# Fitting a helical minibinder to an archaeal MarR regulator

The binder covered a largely hydrophobic surface on an archaeal MarR family transcriptional regulator, made up of a helical face, a short stretch of strand and neighbouring loops, with charged residues at the edges. All structures and binding outcomes here were predictions from modelled complexes, not measurements.

Target sequence: MIQAVYILIAESGLCVVDRKYGKADMDPNLIAGFLTALIQFGRELAEGNRVHVIDFGAFDICLSLKDNVIVAATVDKVDDGNAAMAVLADVNNEFVDMYEDYLIDWDGNLEPFEKFVEKIDEITKHGKASELRTIVPILKGKVSPMLVRLGQMTQKVYDVAKMCDGKLTTRSIADQLGIEVKDVQRALNTLEDMKMLEWKEIGN

Starting binder, 80 residues: SEEEERREFYKEIKEALKNFLKEFEREREELKKILERMKSSSGDPDEIAYYRKLLKRVEKIIDYLKEMIEQIEELIKEEE

Folding the sequences together gives this model.
Amino acid sequence: MIQAVYILIAESGLCVVDRKYGKADMDPNLIAGFLTALIQFGRELAEGNRVHVIDFGAFDICLSLKDNVIVAATVDKVDDGNAAMAVLADVNNEFVDMYEDYLIDWDGNLEPFEKFVEKIDEITKHGKASELRTIVPILKGKVSPMLVRLGQMTQKVYDVAKMCDGKLTTRSIADQLGIEVKDVQRALNTLEDMKMLEWKEIGN
Amino acid sequence: SEEEERREFYKEIKEALKNFLKEFEREREELKKILERMKSSSGDPDEIAYYRKLLKRVEKIIDYLKEMIEQIEELIKEEE
């Protein structure tokens, strides 16, 4: 399940909304400060570095960044990480849609964000939206082998793209290509950054 | 028991935080060494500024990790 959700303003690292579904009682401002510092450090090391998932032993921390807003969540390791990321993106989209005008020249008043907890509950289904869900990647359009030849993607990214047919899980793709699941996930992240993926839920 | 499961969950978080702390403490020491060498050799001011910025970010991460470890230790004690 999603154990907690935190909404941060990227510039300041300020947590403006938090919602706990699990037993984690850590201070949300401490978590927000830590995550902001990690993101800033990663950006200083490499241009265009993107942080998506942080392995935290007992759980993962998943991040969705949109404009000046970061939606972070602590997620059980048994949840499909791609499903969790999709849920956080929906939360982020809704938050930005509701508050982008309010955040222009924002005076620091947190009160208007309090009602967003209801939207978090609705979108996350009280932290359960990513449980027992399996989503699979679908390639938007076609990939040309010329993308590899012209240095626009690696052979590994191209091979993964060819497997994104809306039927194969990340693990199935890894098994068929004879590579590690983490390498498939990196390739999928690259394809998503290139705006080349859709995600489809397959049955439960 | 539910108390024992929650305590074990917190202990796993603490171990992860300690591992991150060790990694960033190593990074801090490497950045300090880099800065010492550059200052001793009249290094490029723009590079010195870059590594100072990285060092400041690493020190901030270390401070957060130490506070988070203290908080998790208090939570573990509360579950006794």

The binder's first helix lay mainly against target Lys23, Phe56 and Phe59, while its second ran along the target from Asp25 to Leu45. Each candidate was made from the best design so far, called the parent. All replacements were in the binder, and each contact below names the binder residue first and its target partners second.

## 1. F9I and L54F

Binder Phe9 rested on target Ala58 and Phe59, and Leu54 on Phe41, Glu44 and Leu45. With F9I and L54F, predicted affinity was about level, and the parent was kept. Both new residues retained those partners, suggesting tolerance for different hydrophobic shapes.

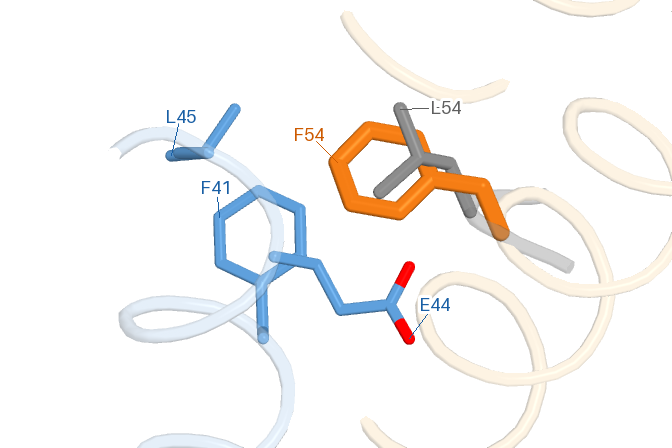
L54F beside target Phe41, Glu44 and Leu45, with the old side chain gray, the new one orange and target residues blue. Each close-up shows one of several predicted models, with close polar atoms joined by dashes; the discussion ignores those that don't recur across predictions.

## 2. Y64H and M68A

Tyr64 covered target Leu30, Gly33, Phe34 and Ala37, while Met68 met Met26, Leu30 and Phe34. The candidate scored far below the parent. It could not be placed reliably, but the smaller side chains probably left this hydrophobic patch poorly covered.

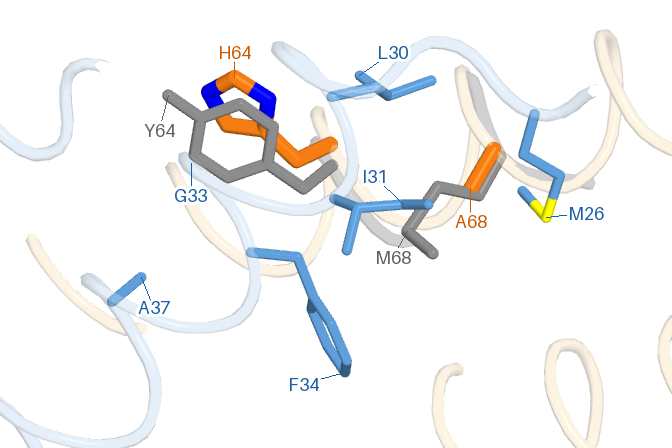
Y64H and M68A overlaid on the parent's pose, near target Met26, Leu30 and Phe34.

## 3. E12R and L17M

Glu12 touched target Ala58, and Leu17 touched Phe56. Predicted affinity fell sharply. No dependable pose emerged to show whether the charge reversal or the more flexible methionine was responsible.

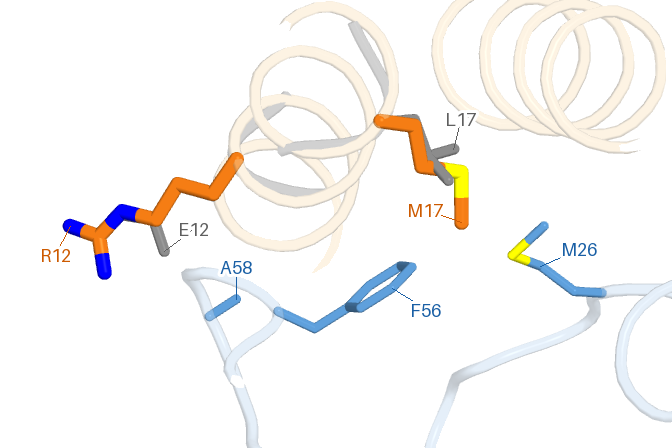
E12R and L17M overlaid on the parent's pose, near target Phe56 and Ala58.

## 4. L54I and E67A

Leu54 sat against target Phe41, Glu44 and Leu45, and Glu67 against Leu30. The candidate roughly matched the parent in silico and was not adopted. Ile54 lost Leu45, while Ala67 still reached Leu30, so the charge at binder position 67 seemed dispensable.

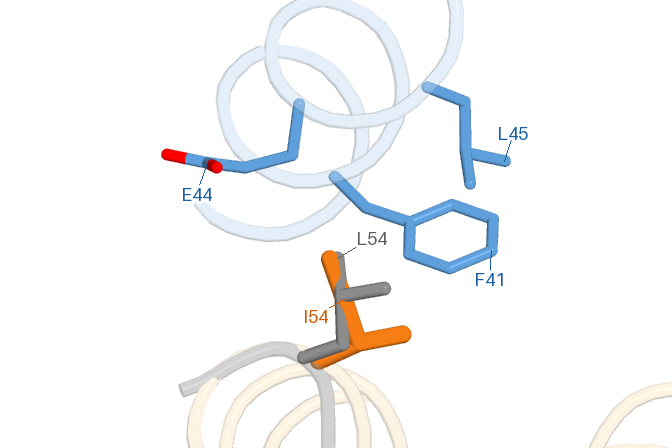
L54I beside target Phe41, Glu44 and Leu45.

## 5. E2M, F9L, M68A and I72V

Glu2 formed a salt bridge with target Lys23, and Phe9 contacted Ala58 and Phe59. Met68 covered Met26, Leu30 and Phe34, while Ile72 grazed Met26. Binding was predicted to be far weaker, and the pose was uncertain. M68A, shared with candidate 2, was a suspect, though never tested alone.

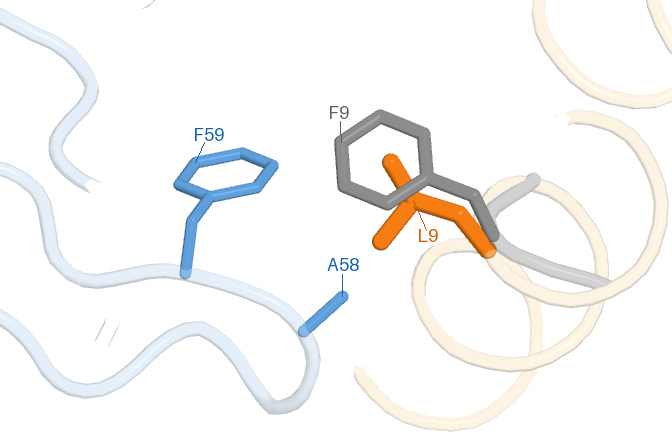
F9L overlaid on the parent's pose, near target Ala58 and Phe59.

## 6. F9V, I13G, F20K and M68V

Phe9 and Ile13 shared target Phe59, Phe20 lay on Ile54 and Phe56, and Met68 covered the patch around Leu30. The candidate underperformed in silico. The binder sat differently, with Val68 on Phe34, Ala37 and Leu38, Gly13 hardly in contact and Lys20 without a steady partner. Losing so much hydrophobic bulk probably unseated the first helix.

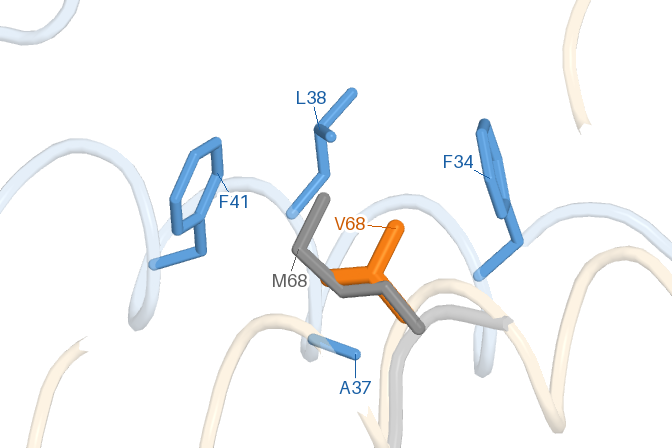
M68V near target Phe34, Ala37 and Leu38, with the parent overlaid on the candidate's pose.

## 7. E12M, I13V, Y64D and Q71L

Glu12 touched target Ala58, Ile13 touched Phe59, and Tyr64 lay across the helix around Phe34. Gln71 contacted Met26 and hydrogen-bonded to the Asp27 backbone. Predicted affinity dropped steeply, with no trustworthy pose. Putting a charged aspartate against a nonpolar surface was one plausible cause.

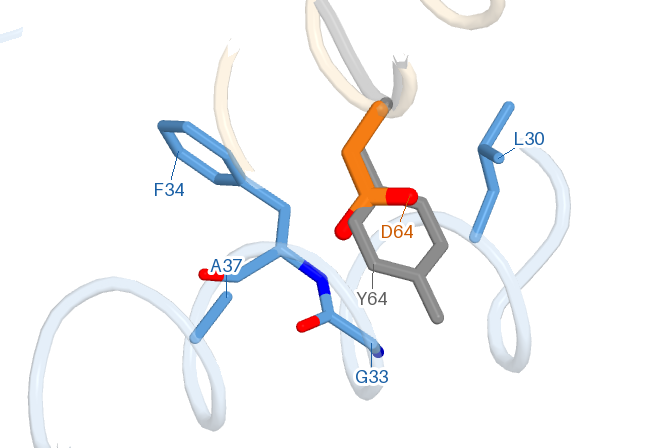
Y64D overlaid on the parent's pose, near target Leu30, Gly33, Phe34 and Ala37.

## 8. E2D, K53F, Y64I and E67R

Glu2 and Lys53 formed salt bridges with target Lys23 and Glu44, respectively. Tyr64 spanned Leu30 to Ala37, and Glu67 touched Leu30. This candidate scored below the parent. Its placement was unresolved, so any cost of losing the lysine's charge or the tyrosine's ring remained conjecture.

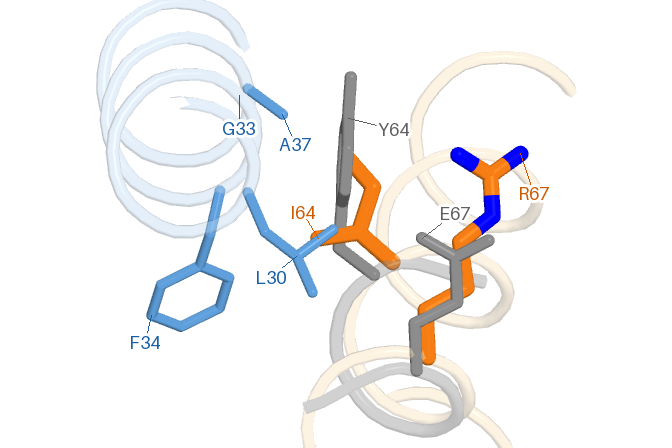
Y64I and E67R with target Leu30, Gly33, Phe34 and Ala37.

## 9. I13V, Y50H, R57L and M68L

Ile13 touched target Phe59, and Tyr50 hydrogen-bonded to the Glu44 backbone. Arg57 lay on Phe41, with a hydrogen bond to Gln40 and a salt bridge to Glu44. Met68 covered Met26, Leu30 and Phe34. Predicted affinity rose greatly, and this candidate became the parent.

Val13 and Leu68 kept the old partners, and His50 both touched and hydrogen-bonded to Glu44. Leu57 gave up arginine's polar bonds but stayed against Gln40 and Phe41. Leucine, being nonpolar and less flexible than arginine or methionine, may have been cheaper to bury, although no single replacement could be credited.

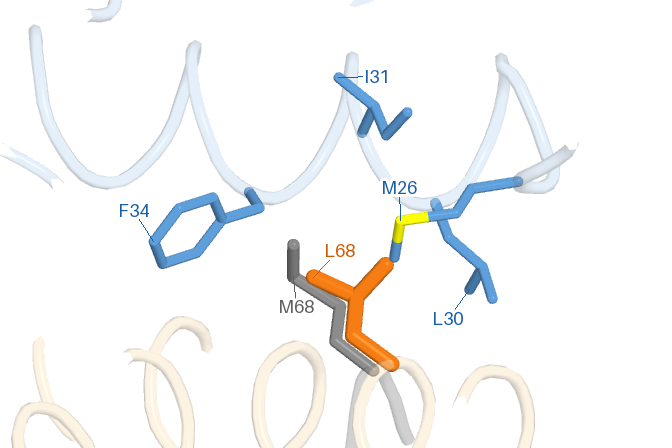
M68L beside target Met26, Leu30, Ile31 and Phe34.

## 10. V13W and E67Q

Val13 contacted only target Phe59, and Glu67 only Leu30. The candidate outperformed the parent in silico, and both replacements were carried forward. Trp13 reached Met26, Phe56, Phe59 and Thr74, while Gln67 stayed on Leu30. The broad indole ring probably filled space between the target's loops.

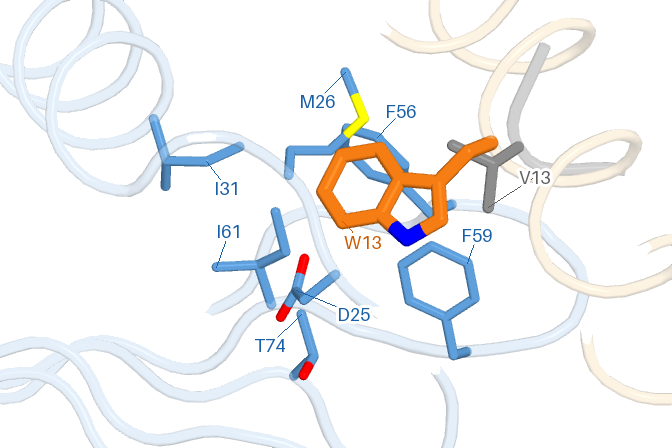
V13W among target Met26, Phe56, Phe59 and Thr74.

## 11. F9M, Y10W, W13V and Q71W

In this parent, Phe9 touched target Lys23, Ala24 and Phe59, and Tyr10 touched Ala24. Trp13 spanned Met26, Phe56, Phe59 and Thr74, while Gln71 met Met26 and hydrogen-bonded to the Asp27 backbone. The candidate was predicted to bind more tightly and became the parent.

Met9 added Ala58, and Trp10 spread over Ala24, Asp25, Met26 and Phe59. Val13 retained Phe56 and Phe59. Trp71 lost the hydrogen bond but covered Met26, Asp27 and Leu30. Two tryptophans around target Met26 may have more than repaid the one removed.

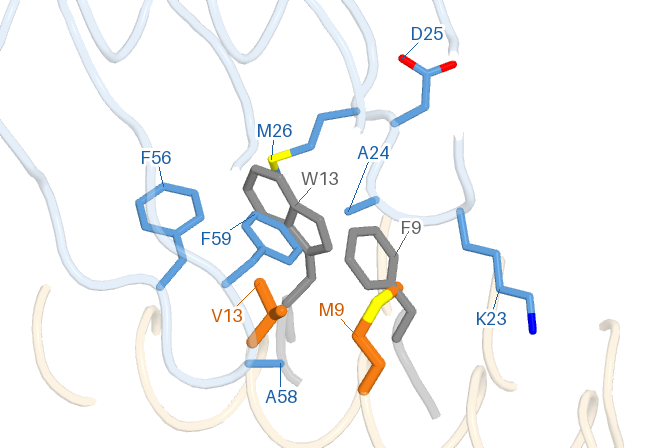
W13V and F9M near target Lys23, Ala24, Phe56, Ala58 and Phe59.

## 12. E2D, W10Y, Y64F and W71R

Glu2 paired with target Lys23, Tyr64 lay on Gly33 and Phe34, and Trp10 and Trp71 both covered the Met26 loop. Predicted affinity fell. Asp2 kept the salt bridge and Phe64 added Leu30, but Tyr10 lost Met26 and Phe59, and Arg71 merely brushed Leu30. A hydrogen bond from Tyr10 to the Asp25 backbone apparently could not make up for the tryptophans' packing.

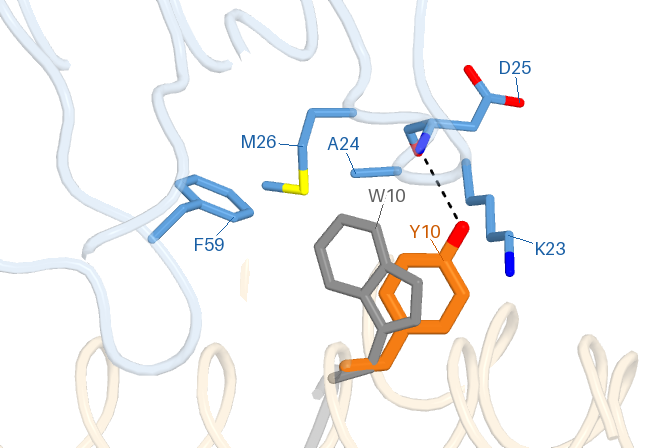
W10Y beside target Ala24, Asp25, Met26 and Phe59.

## 13. E2N, E12Q, F24M and L68R

Glu2 paired with target Lys23, and Glu12 touched Ala58. Phe24 rested on Leu38 and Phe41, and Leu68 on Leu30 and Phe34. The candidate scored far below the parent and had no reliable pose. Arginine's charge was probably hard to accommodate on that hydrophobic patch, though the other replacements may have contributed.

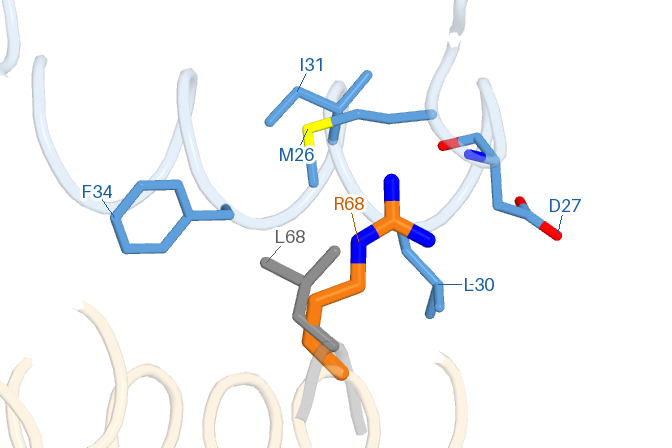
L68R overlaid on the parent's pose, near target Leu30 and Phe34.

## 14. F24D, E27N, L54H and W71M

Phe24 contacted target Leu38 and Phe41, Glu27 grazed Phe41, and Leu54 met Phe41, Glu44 and Leu45. Trp71 covered Met26, Asp27 and Leu30. In silico, the candidate underperformed by a wide margin.

Asn27 and Met71 kept the old partners, but Asp24 made no lasting contact and His54 lost Phe41. Binder Phe20 also shifted from Ile54 and Phe56 to Phe34 and Leu38. Stripping nonpolar cover from target Phe41 was a likely cause.

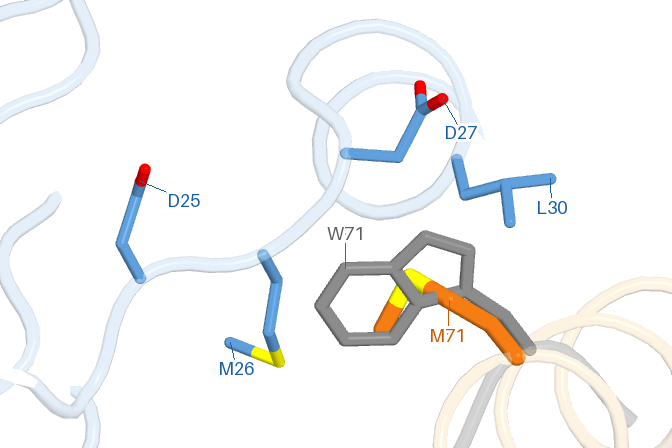
W71M beside target Met26, Asp27 and Leu30.

## 15. R6Q, L17K, K53L and L65I

Arg6 lay against the like-charged target Lys23, Leu17 touched Phe56, Lys53 formed a salt bridge with Glu44, and Leu65 touched Phe34. Weaker binding was predicted. Each new residue kept its neighbour, but binder positions 2 and 53 lost their salt bridges. Those losses, and a lysine against target Phe56, may have outweighed any relief from repulsion.

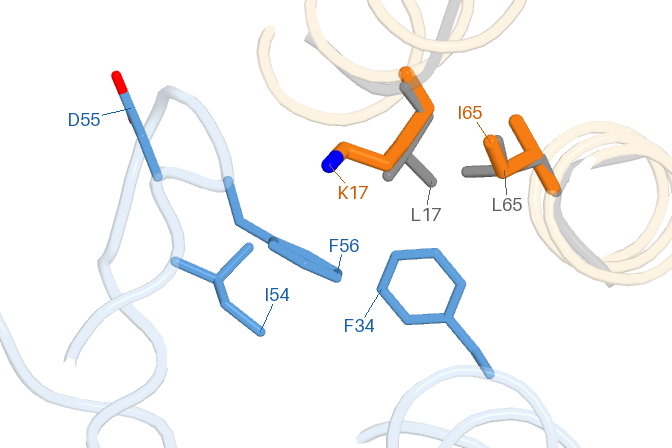
L17K and L65I near target Phe34 and Phe56.

## 16. E12D and L68P

Glu12 touched target Ala58, while Leu68 sat on Leu30 and Phe34. Predicted affinity fell a long way. Asp12 kept its contact, but Pro68 lost Phe34. Proline lacks the backbone amide hydrogen that a helix relies on, so it probably also disturbed the binder's second helix.

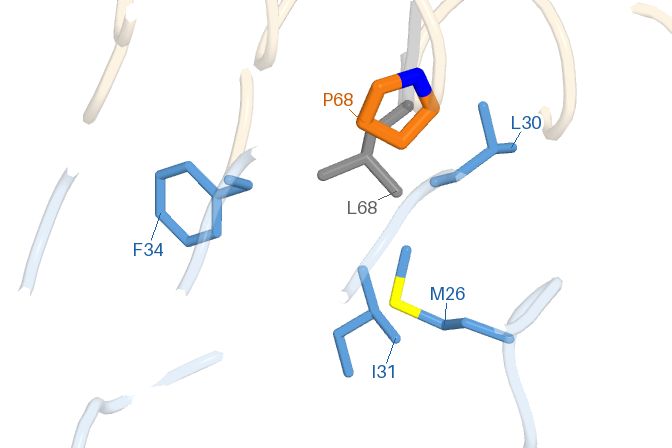
L68P beside target Leu30 and Phe34.

## 17. M9K, L17V, F20Y and L54R

Met9 contacted target Lys23, Ala24, Ala58 and Phe59, and Leu17 touched Phe56. Phe20 lay along Ile54, Asp55 and Phe56, and Leu54 met Phe41, Glu44 and Leu45. The candidate scored below the parent.

Val17 stayed on Phe56, while Tyr20 and Arg54 gained hydrogen bonds to the backbones of Asp55 and Glu44, respectively. However, Lys9 kept only Ala58, and Arg54 lost Phe41. The new bonds seemingly did not offset the lost hydrophobic packing.

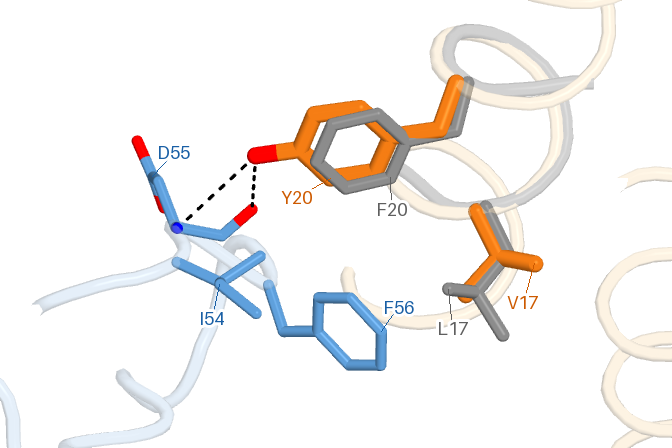
F20Y and L17V beside target Ile54, Asp55 and Phe56.

## What this target wants from a binder

Candidate 11 was the best design, predicted to bind far more tightly than the start. It carried F9M, Y10W, I13V, Y50H, R57L, E67Q, M68L and Q71W.

Final sequence: SEEEERREMWKEVKEALKNFLKEFEREREELKKILERMKSSSGDPDEIAHYRKLLKLVEKIIDYLKQLIEWIEELIKEEE

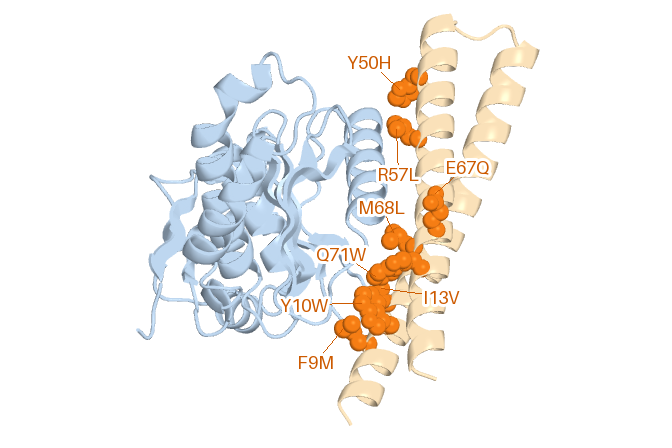
The final complex, with the target pale blue, the binder pale orange and side chains that differ from the start as orange spheres.

Because replacements came in groups, preferences at single positions remained inferences. Along the target helix, the predictions favored continuous hydrophobic cover. Binder Ile61, Leu65, Leu68 and an aromatic residue at 64 lay over target Phe34. Binder Phe24, Leu57, Val58 and a nonpolar residue at 54 surrounded target Phe41.

At the loops, they favored tryptophans at binder positions 10 and 71 around target Met26, and nonpolar side chains at 9, 13, 17 and 20 against target Phe56 or Phe59. Polar contacts suited the edges, where binder Glu2 met target Lys23, and binder His50 and Lys53 met target Glu44.

The predictions argued against alanine, proline or arginine at binder position 68, against charges at 9, 17, 20, 24, 54 or 64, and against trading hydrophobic packing for an extra hydrogen bond.